# Shaping a minibinder against an aromatic ring hydroxylase

The target is an aromatic ring hydroxylase from Candidatus Magasanikbacteria, or possibly one domain of it.

Target sequence: MKNIPNKEQIIERLETIIDPELSIDIYTMGLIYDIQILNKNDVKVIMTFTTPTCPVGPMLIGEVEKEIKVLGFKNVEVEITFEPMWTPPTELRVALGI

Starting binder, 92 residues: SQMEYYGRMLKKFGNDPKLKREFDKFAVAYEKAKRTGDEEDIEELKDAWDDLATVVKEVARRKGKAKILTKARRFIKMLKIMIKRLEKKRNQ

The predicted pose of the binder on its target:
């Protein structure tokens, strides 16, 4: 198959990764800031955590790498940033009552 | 309120009268379940969610755009999160 998986397919994979604190997937939580498909083999993900000291951070990074590789990408770079600091998306805040 | 917010979001899927009818039904069921916490009211709310989700997906599919389908899935997911929070409070 010569078709490069698209951004929507990557998002679908990320929606399977559950943040254990809120039991909501990391994409719905707004933890993914950017997805960059560099070529057929390489993807860069810019993401964050709910706090800079997130104890499950390394696990989540590993799951992101794993799920994107399931689509056939060979190299996945995960960049963690807190610029901006995470805030829940408005619709999620409303659903949670916060 | 939560229902006012999602009522405004619903308009992004158009003015189909089935959408408004099913959303209003969900909103009534939600406020009742929130007030009572009763298992029967939460079950009725889940049924209302199923009916609304069906109509939202149907309308979004008719529009034929991937972005609208994505927004539809997210919309019904947010309402399901609200139900799960009521269930969590009942089980505490």
């Amino acid at each position: 198959m010569k078709n490069i998986p698209n951004k929507e397919q990557i998002i679908e994979r990320l929606e399977t990764i559950i943040d254990p604190e809120l039991s909501i997937d990391i994409y719905t939580m707004g933890l993914i800031y950017d997805i960059q498909i560099l070529n057929k083999n390489d993807v860069k993900v810019i993401m964050t955590f709910t706090t800079p000291t997130c104890p499950v951070g390394p696990m989540l990074i590993g799951e992101v790498e794993k799920e994107i590789k399931v689509l056939g990408f060979k190299n996945v770079e995960v960049e963690i940033t807190f610029e901006p600091m995470w805030t829940p998306p408005t619709e999620l805040r409303v659903a949670l009552g916060i | 309120s939560q229902m006012e917010y999602y009522g405004r979001m619903l308009k992004k899927f158009g003015n189909d009268p089935k959408l408004k009818r099913e959303f209003d039904k969900f909103a009534v069921a939600y406020e009742k379940a929130k007030r009572t916490g009763d298992e029967e009211d939460i079950e009725e709310l889940k049924d209302a969610w199923d009916d609304l989700a069906t109509v939202v997906k149907e309308v979004a599919r008719r529009k034929g755009k991937a972005k609208i389908l994505t927004k539809a899935r997210r919309f019904i997911k947010m309402l399901k999160i609200m139900i799960k929070r009521l269930e969590k409070k009942r089980n505490q």

The site on the target includes an acidic helix face (E8, E12 and E15, alongside I11), a stretch from I24 to G30, and a mostly helical segment from P89 to G97, where E91 sits among nonpolar side chains. The binder meets it with helices 1 and 4.

All structures and binding effects described here are computed, not measured. Substitutions are always in the binder, and each mutant is compared with the baseline, the best design so far.

## Around the target's C-terminal helix

How does Y5->D/R85->L fare? The calculation disfavors it. On helix 1, the Y5 ring lies across target T90, E91 and V94, whereas aspartate reaches only V94 and may be repelled by E91. On helix 4, L85 still touches target L96 but cannot make arginine's hydrogen bond to its backbone. Either change could contribute.

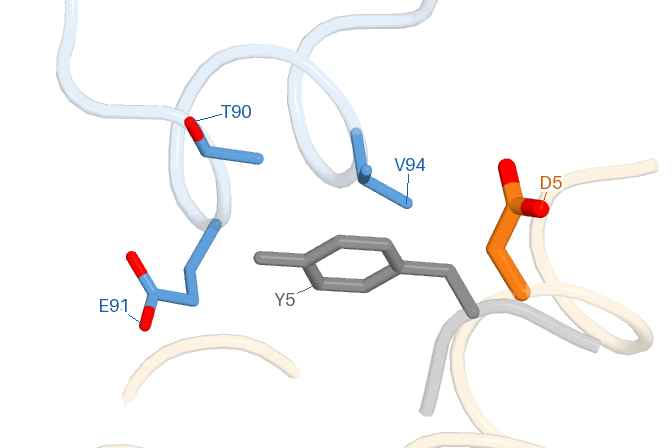
Y5->D beside target T90, E91 and V94, with the old side chain gray, the new one orange and target residues blue. Dashes in these pictures mark polar contacts in a single prediction; the discussion ignores those that don't recur across predictions.

What about Y5->L/R74->K? This mutant is strongly disfavored, and it cannot be placed reliably on the target. The baseline's R74, on helix 4, forms a salt bridge with target E91 and a hydrogen bond to the backbone of target T28. Lysine may struggle to do both, while leucine lacks tyrosine's broad, flat face.

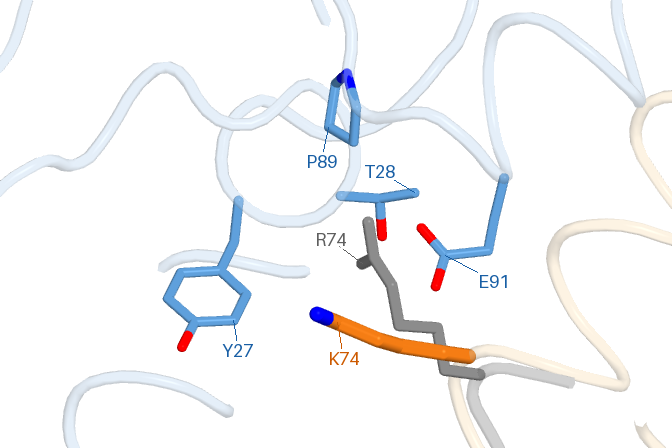
R74->K with target Y27, T28, P89 and E91.

Does M78->Q/R85->K help? No, the calculation strongly disfavors it and finds no dependable binding arrangement. M78, on helix 4, normally rests against target E91, L92 and A95. A polar amide probably suits that largely nonpolar patch poorly, though the shorter side chain at binder position 85 may also matter.

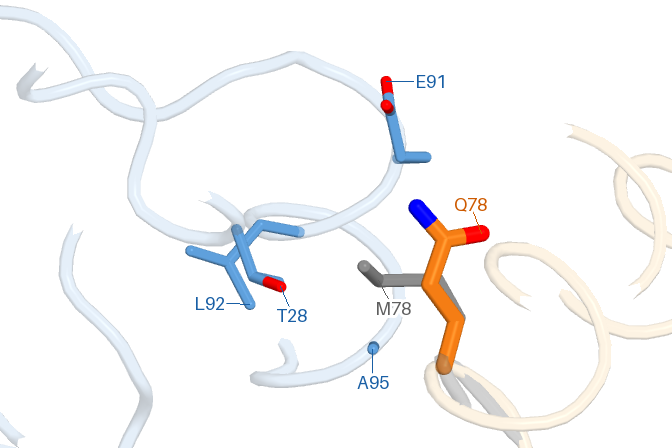
M78->Q, overlaid on the baseline's pose, with target T28, E91, L92 and A95.

What happens with Y5->M/Y6->N? It is heavily disfavored, leaving the binder's placement uncertain. Both tyrosines lean on target V94, and Y6 also hydrogen bonds to the target backbone at E91 and A95. Removing both rings plausibly strips helix 1 of much of its contact surface.

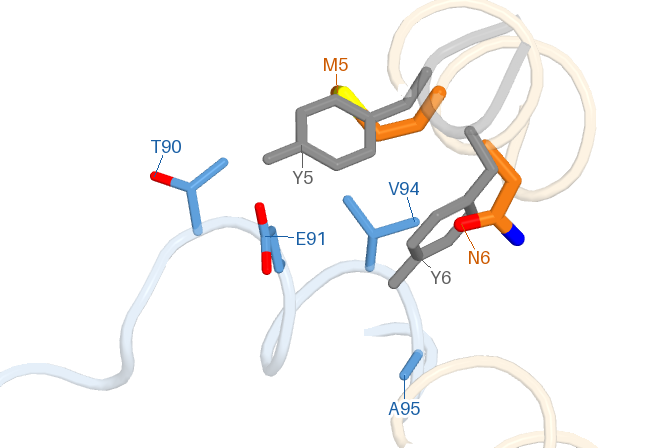
Y5->M/Y6->N with target T90, E91, V94 and A95.

How does Y6->F/R85->Q compare? It is favored and becomes the baseline. F6 gives up tyrosine's hydrogen bonds but lies against target E91, V94 and A95, while Q85 keeps touching target L96 without the backbone bond. Binder Q2 gains a hydrogen bond to the backbone of target A95, and binder I81 reaches target L92. Better packing may outweigh the lost bonds, although neither substitution can be credited alone.

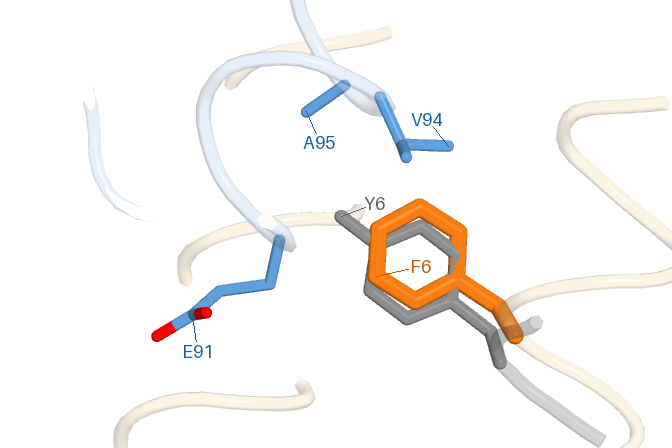
Y6->F with target E91, V94 and A95.

What does F6->M/M78->D do? The calculation disfavors it by a wide margin, and no trustworthy complex emerges. Both original side chains touch target E91 and A95. The mutant removes a ring from this patch and adds a negative charge that would probably be costly to bury beside E91.

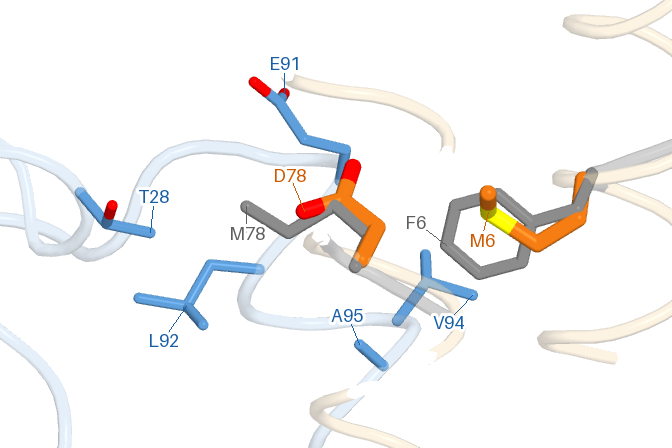
F6->M/M78->D, overlaid on the baseline's pose, with target T28, E91, L92, V94 and A95.

## The charged middle of helix 4 and its surroundings

Is Y5->F/R74->Y an improvement? No, it is disfavored. F5 keeps the contacts of Y5, and binder M9 now touches target E91. Y74 rests on target T28 and E91 but makes neither arginine's backbone hydrogen bond nor its salt bridge, which is the likelier source of the penalty.

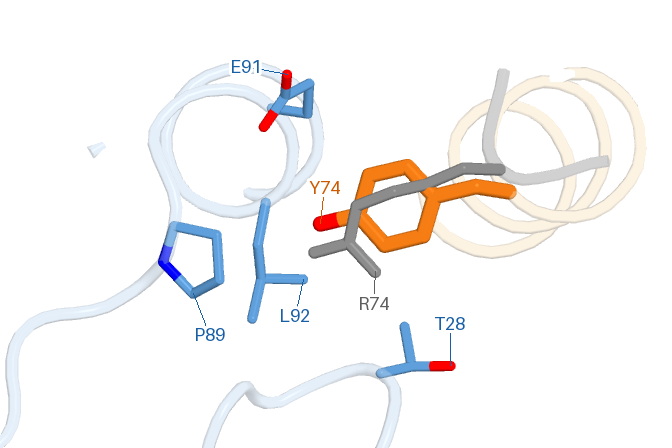
R74->Y with target T28, P89, E91 and L92.

Where does F6->D/K77->R land? It is strongly disfavored, with no reliable fit to the target. The baseline's K77 pairs with target E15 and D25, and arginine preserves its charge. Suspicion therefore falls mainly on D6, which puts an acid where a ring covers target E91, V94 and A95.

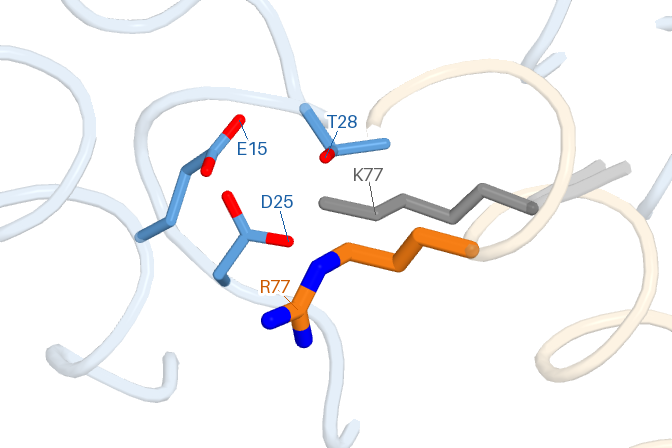
K77->R with target E15, D25 and T28.

What comes of R73->N/R74->K? The calculation disfavors the pair. Neutral N73 loses the salt bridge to target E8 and finds no lasting partner. K74 keeps the bridge to target E91 but drops the hydrogen bond to the backbone of target T28. Each loss could loosen the hold of helix 4.

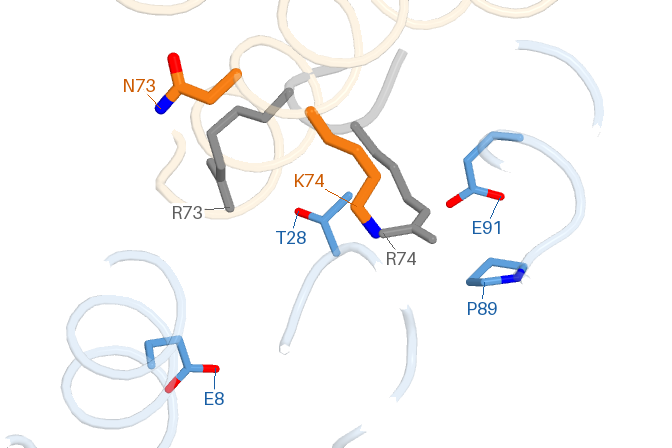
R73->N/R74->K with target E8, T28, P89 and E91.

And R74->K/Q85->L? This mutant is also disfavored. L85 touches target L96 just as glutamine does, while K74 again misses the backbone of target T28. The repeated loss suggests that position 74 needs more than positive charge: arginine's branched tip can serve two partners at once.

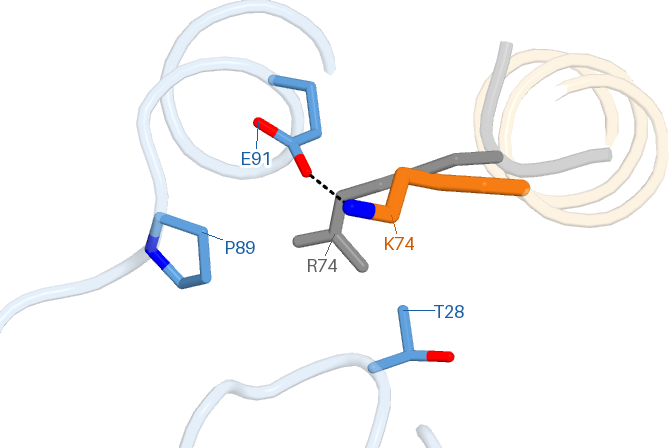
R74->K with target T28, P89 and E91.

## Along helix 4, from the acidic face to the nonpolar patch

How is L69->R/T70->I received? The calculation favors it, and both substitutions join the baseline. Neither original residue has a lasting contact with the target. Now R69 forms a salt bridge with target E8, and I70 rests against the same glutamate. Binder R73 gains a bridge to target E12, and binder R74 settles against target T28. The extended interface seems to outweigh losing the links from binder Q2 to target A95 and from binder I81 to target L92.

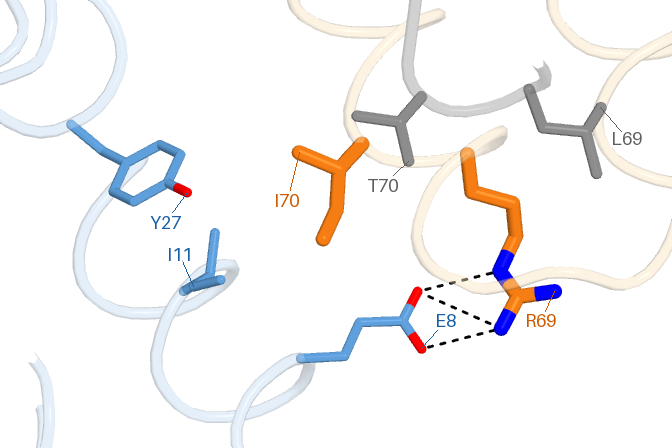
L69->R/T70->I with target E8, I11 and Y27.

What is the effect of F6->M/I81->R? It is sharply disfavored, and the binding geometry becomes uncertain. I81 sits against target I24, A95 and L96, a nonpolar cluster with little to offer a charged arginine. Losing the F6 ring may add to the cost.

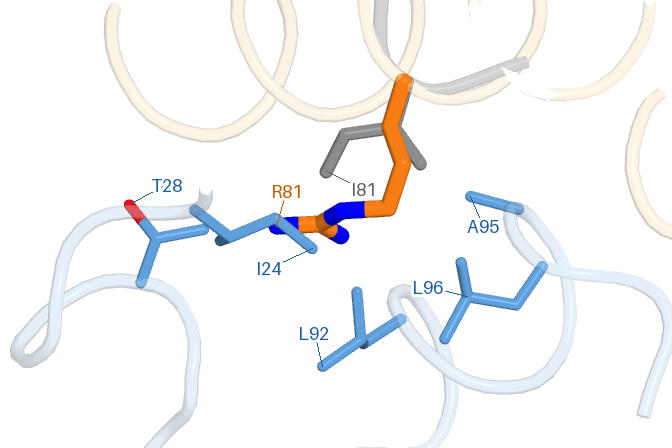
I81->R, overlaid on the baseline's pose, with target I24, T28, L92, A95 and L96.

Does R73->E/I81->Y suit the site? The calculation strongly disfavors it and settles on no convincing arrangement. R73 pairs with target E12 and E15, so reversing its charge should turn attraction into repulsion. Tyrosine may also be too bulky or polar for the space I81 fills.

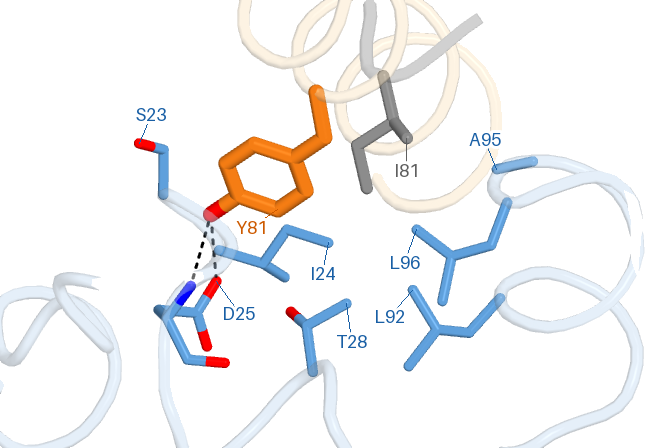
I81->Y with target residues including I24, T28, L92, A95 and L96.

## The flanks and center of the interface

What follows from Y5->F/K77->R? The calculation is about indifferent, so the baseline stays. F5 keeps tyrosine's contacts, while R77 engages target E15 in place of D25 and T28. Binder I70 and R74 pick up contacts with target Y27, though R74 stops packing against target E91. Unless opposing effects cancel, both substitutions are tolerated, which points to R74->Y and F6->D as the liabilities in their earlier pairings.

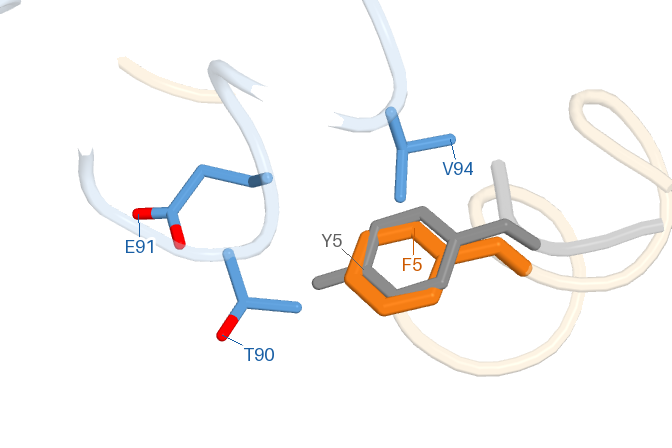
Y5->F with target T90, E91 and V94.

How does Y5->R/R69->K turn out? It is strongly disfavored. R5 touches only V94 on the target, giving up T90 and E91 despite its complementary charge. Binder F6 also loses target E91, although binder M9 gains it. K69 only grazes target E8, without a salt bridge, so both flanks appear to suffer.

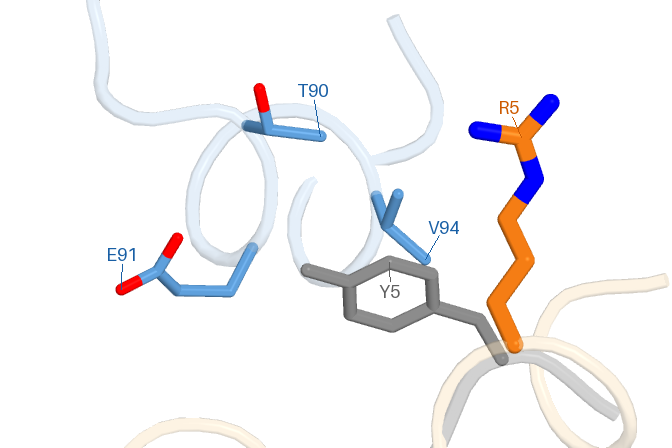
Y5->R with target T90, E91 and V94.

What does A66->Y/R69->N bring? It is neither clearly favored nor disfavored, and is not carried forward. Y66 touches target E8 as alanine does, but N69 hardly reaches that residue and binder I70 loses it. The contacts do not explain why this costs so little. Perhaps the larger ring compensates, or the R69 salt bridge is dispensable.

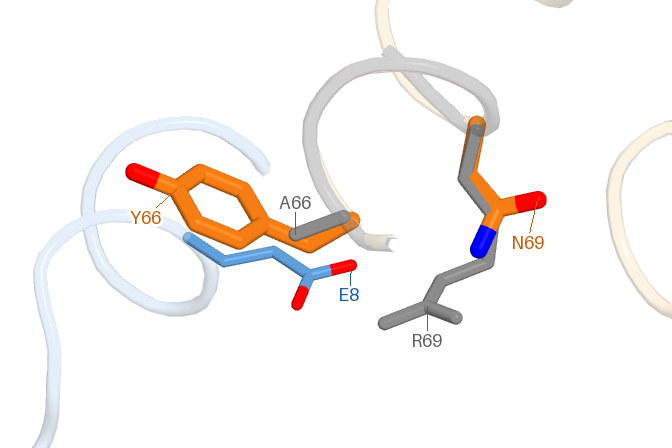
A66->Y/R69->N with target E8.

How does Y5->F/M78->L fare? It is favored by the calculation and becomes the baseline. F5 again preserves the ring's contacts. L78 keeps methionine's contacts with target E91, L92 and A95 and adds T28. Binder M9, I70 and R73 gain packing against target E91, Y27 and E12, respectively. Since Y5->F earlier appears in a neutral mutant, branched leucine's fit is the likelier cause, though it is never tested alone.

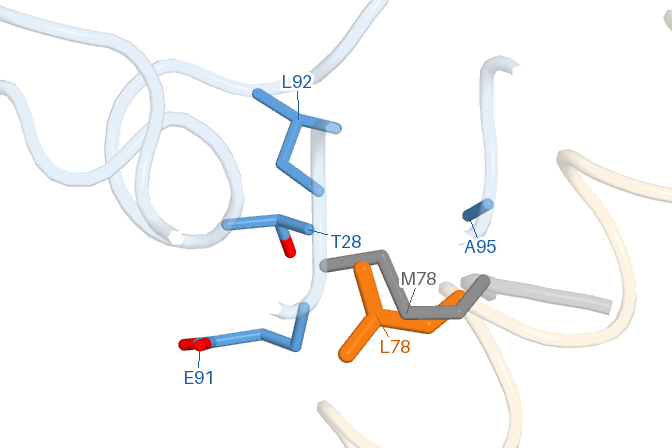
M78->L with target T28, E91, L92 and A95.

## The whole interface

The best design overall carries Y5->F/Y6->F/L69->R/T70->I/M78->L/R85->Q. The calculation strongly favors it over the start and predicts its interface with confidence.

Final sequence: SQMEFFGRMLKKFGNDPKLKREFDKFAVAYEKAKRTGDEEDIEELKDAWDDLATVVKEVARRKGKAKIRIKARRFIKLLKIMIKQLEKKRNQ

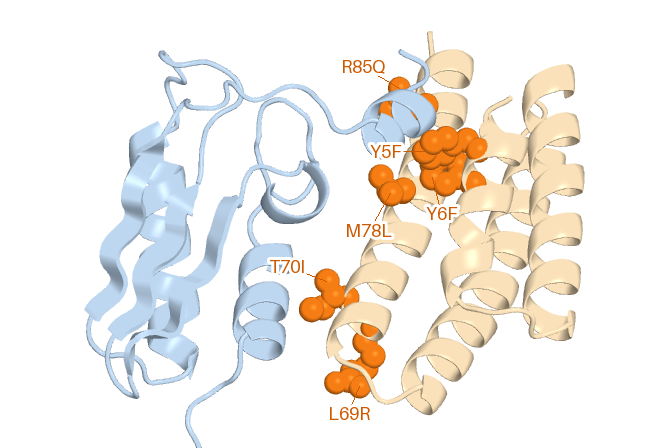
The final complex, with the target pale blue, the binder pale orange and side chains that differ from the start as orange spheres.

Because substitutions come in pairs, preferences at single positions are inferences. The predictions favor aromatic rings at binder positions 5 and 6, covering target E91 and V94, with phenylalanine serving at both. They also favor aliphatic side chains on helix 4: leucine at 78 spanning target T28, L92 and A95, isoleucine at 81 against target I24 and L96, and isoleucine at 70 against target I11 and Y27.

Around this core, the predictions favor positive charge. Binder position 74 does best with arginine, linking target E91 to the T28 backbone. Arginine at 73 and lysine or arginine at 77 meet the target's other acids. The edges look more permissive: glutamine serves at 85, and arginine at 69 fits but may be replaceable.

The changes to avoid, as predicted, are removing either ring from helix 1, placing polar or charged groups at 78 or 81, replacing R74, and neutralizing or reversing the charge at 73.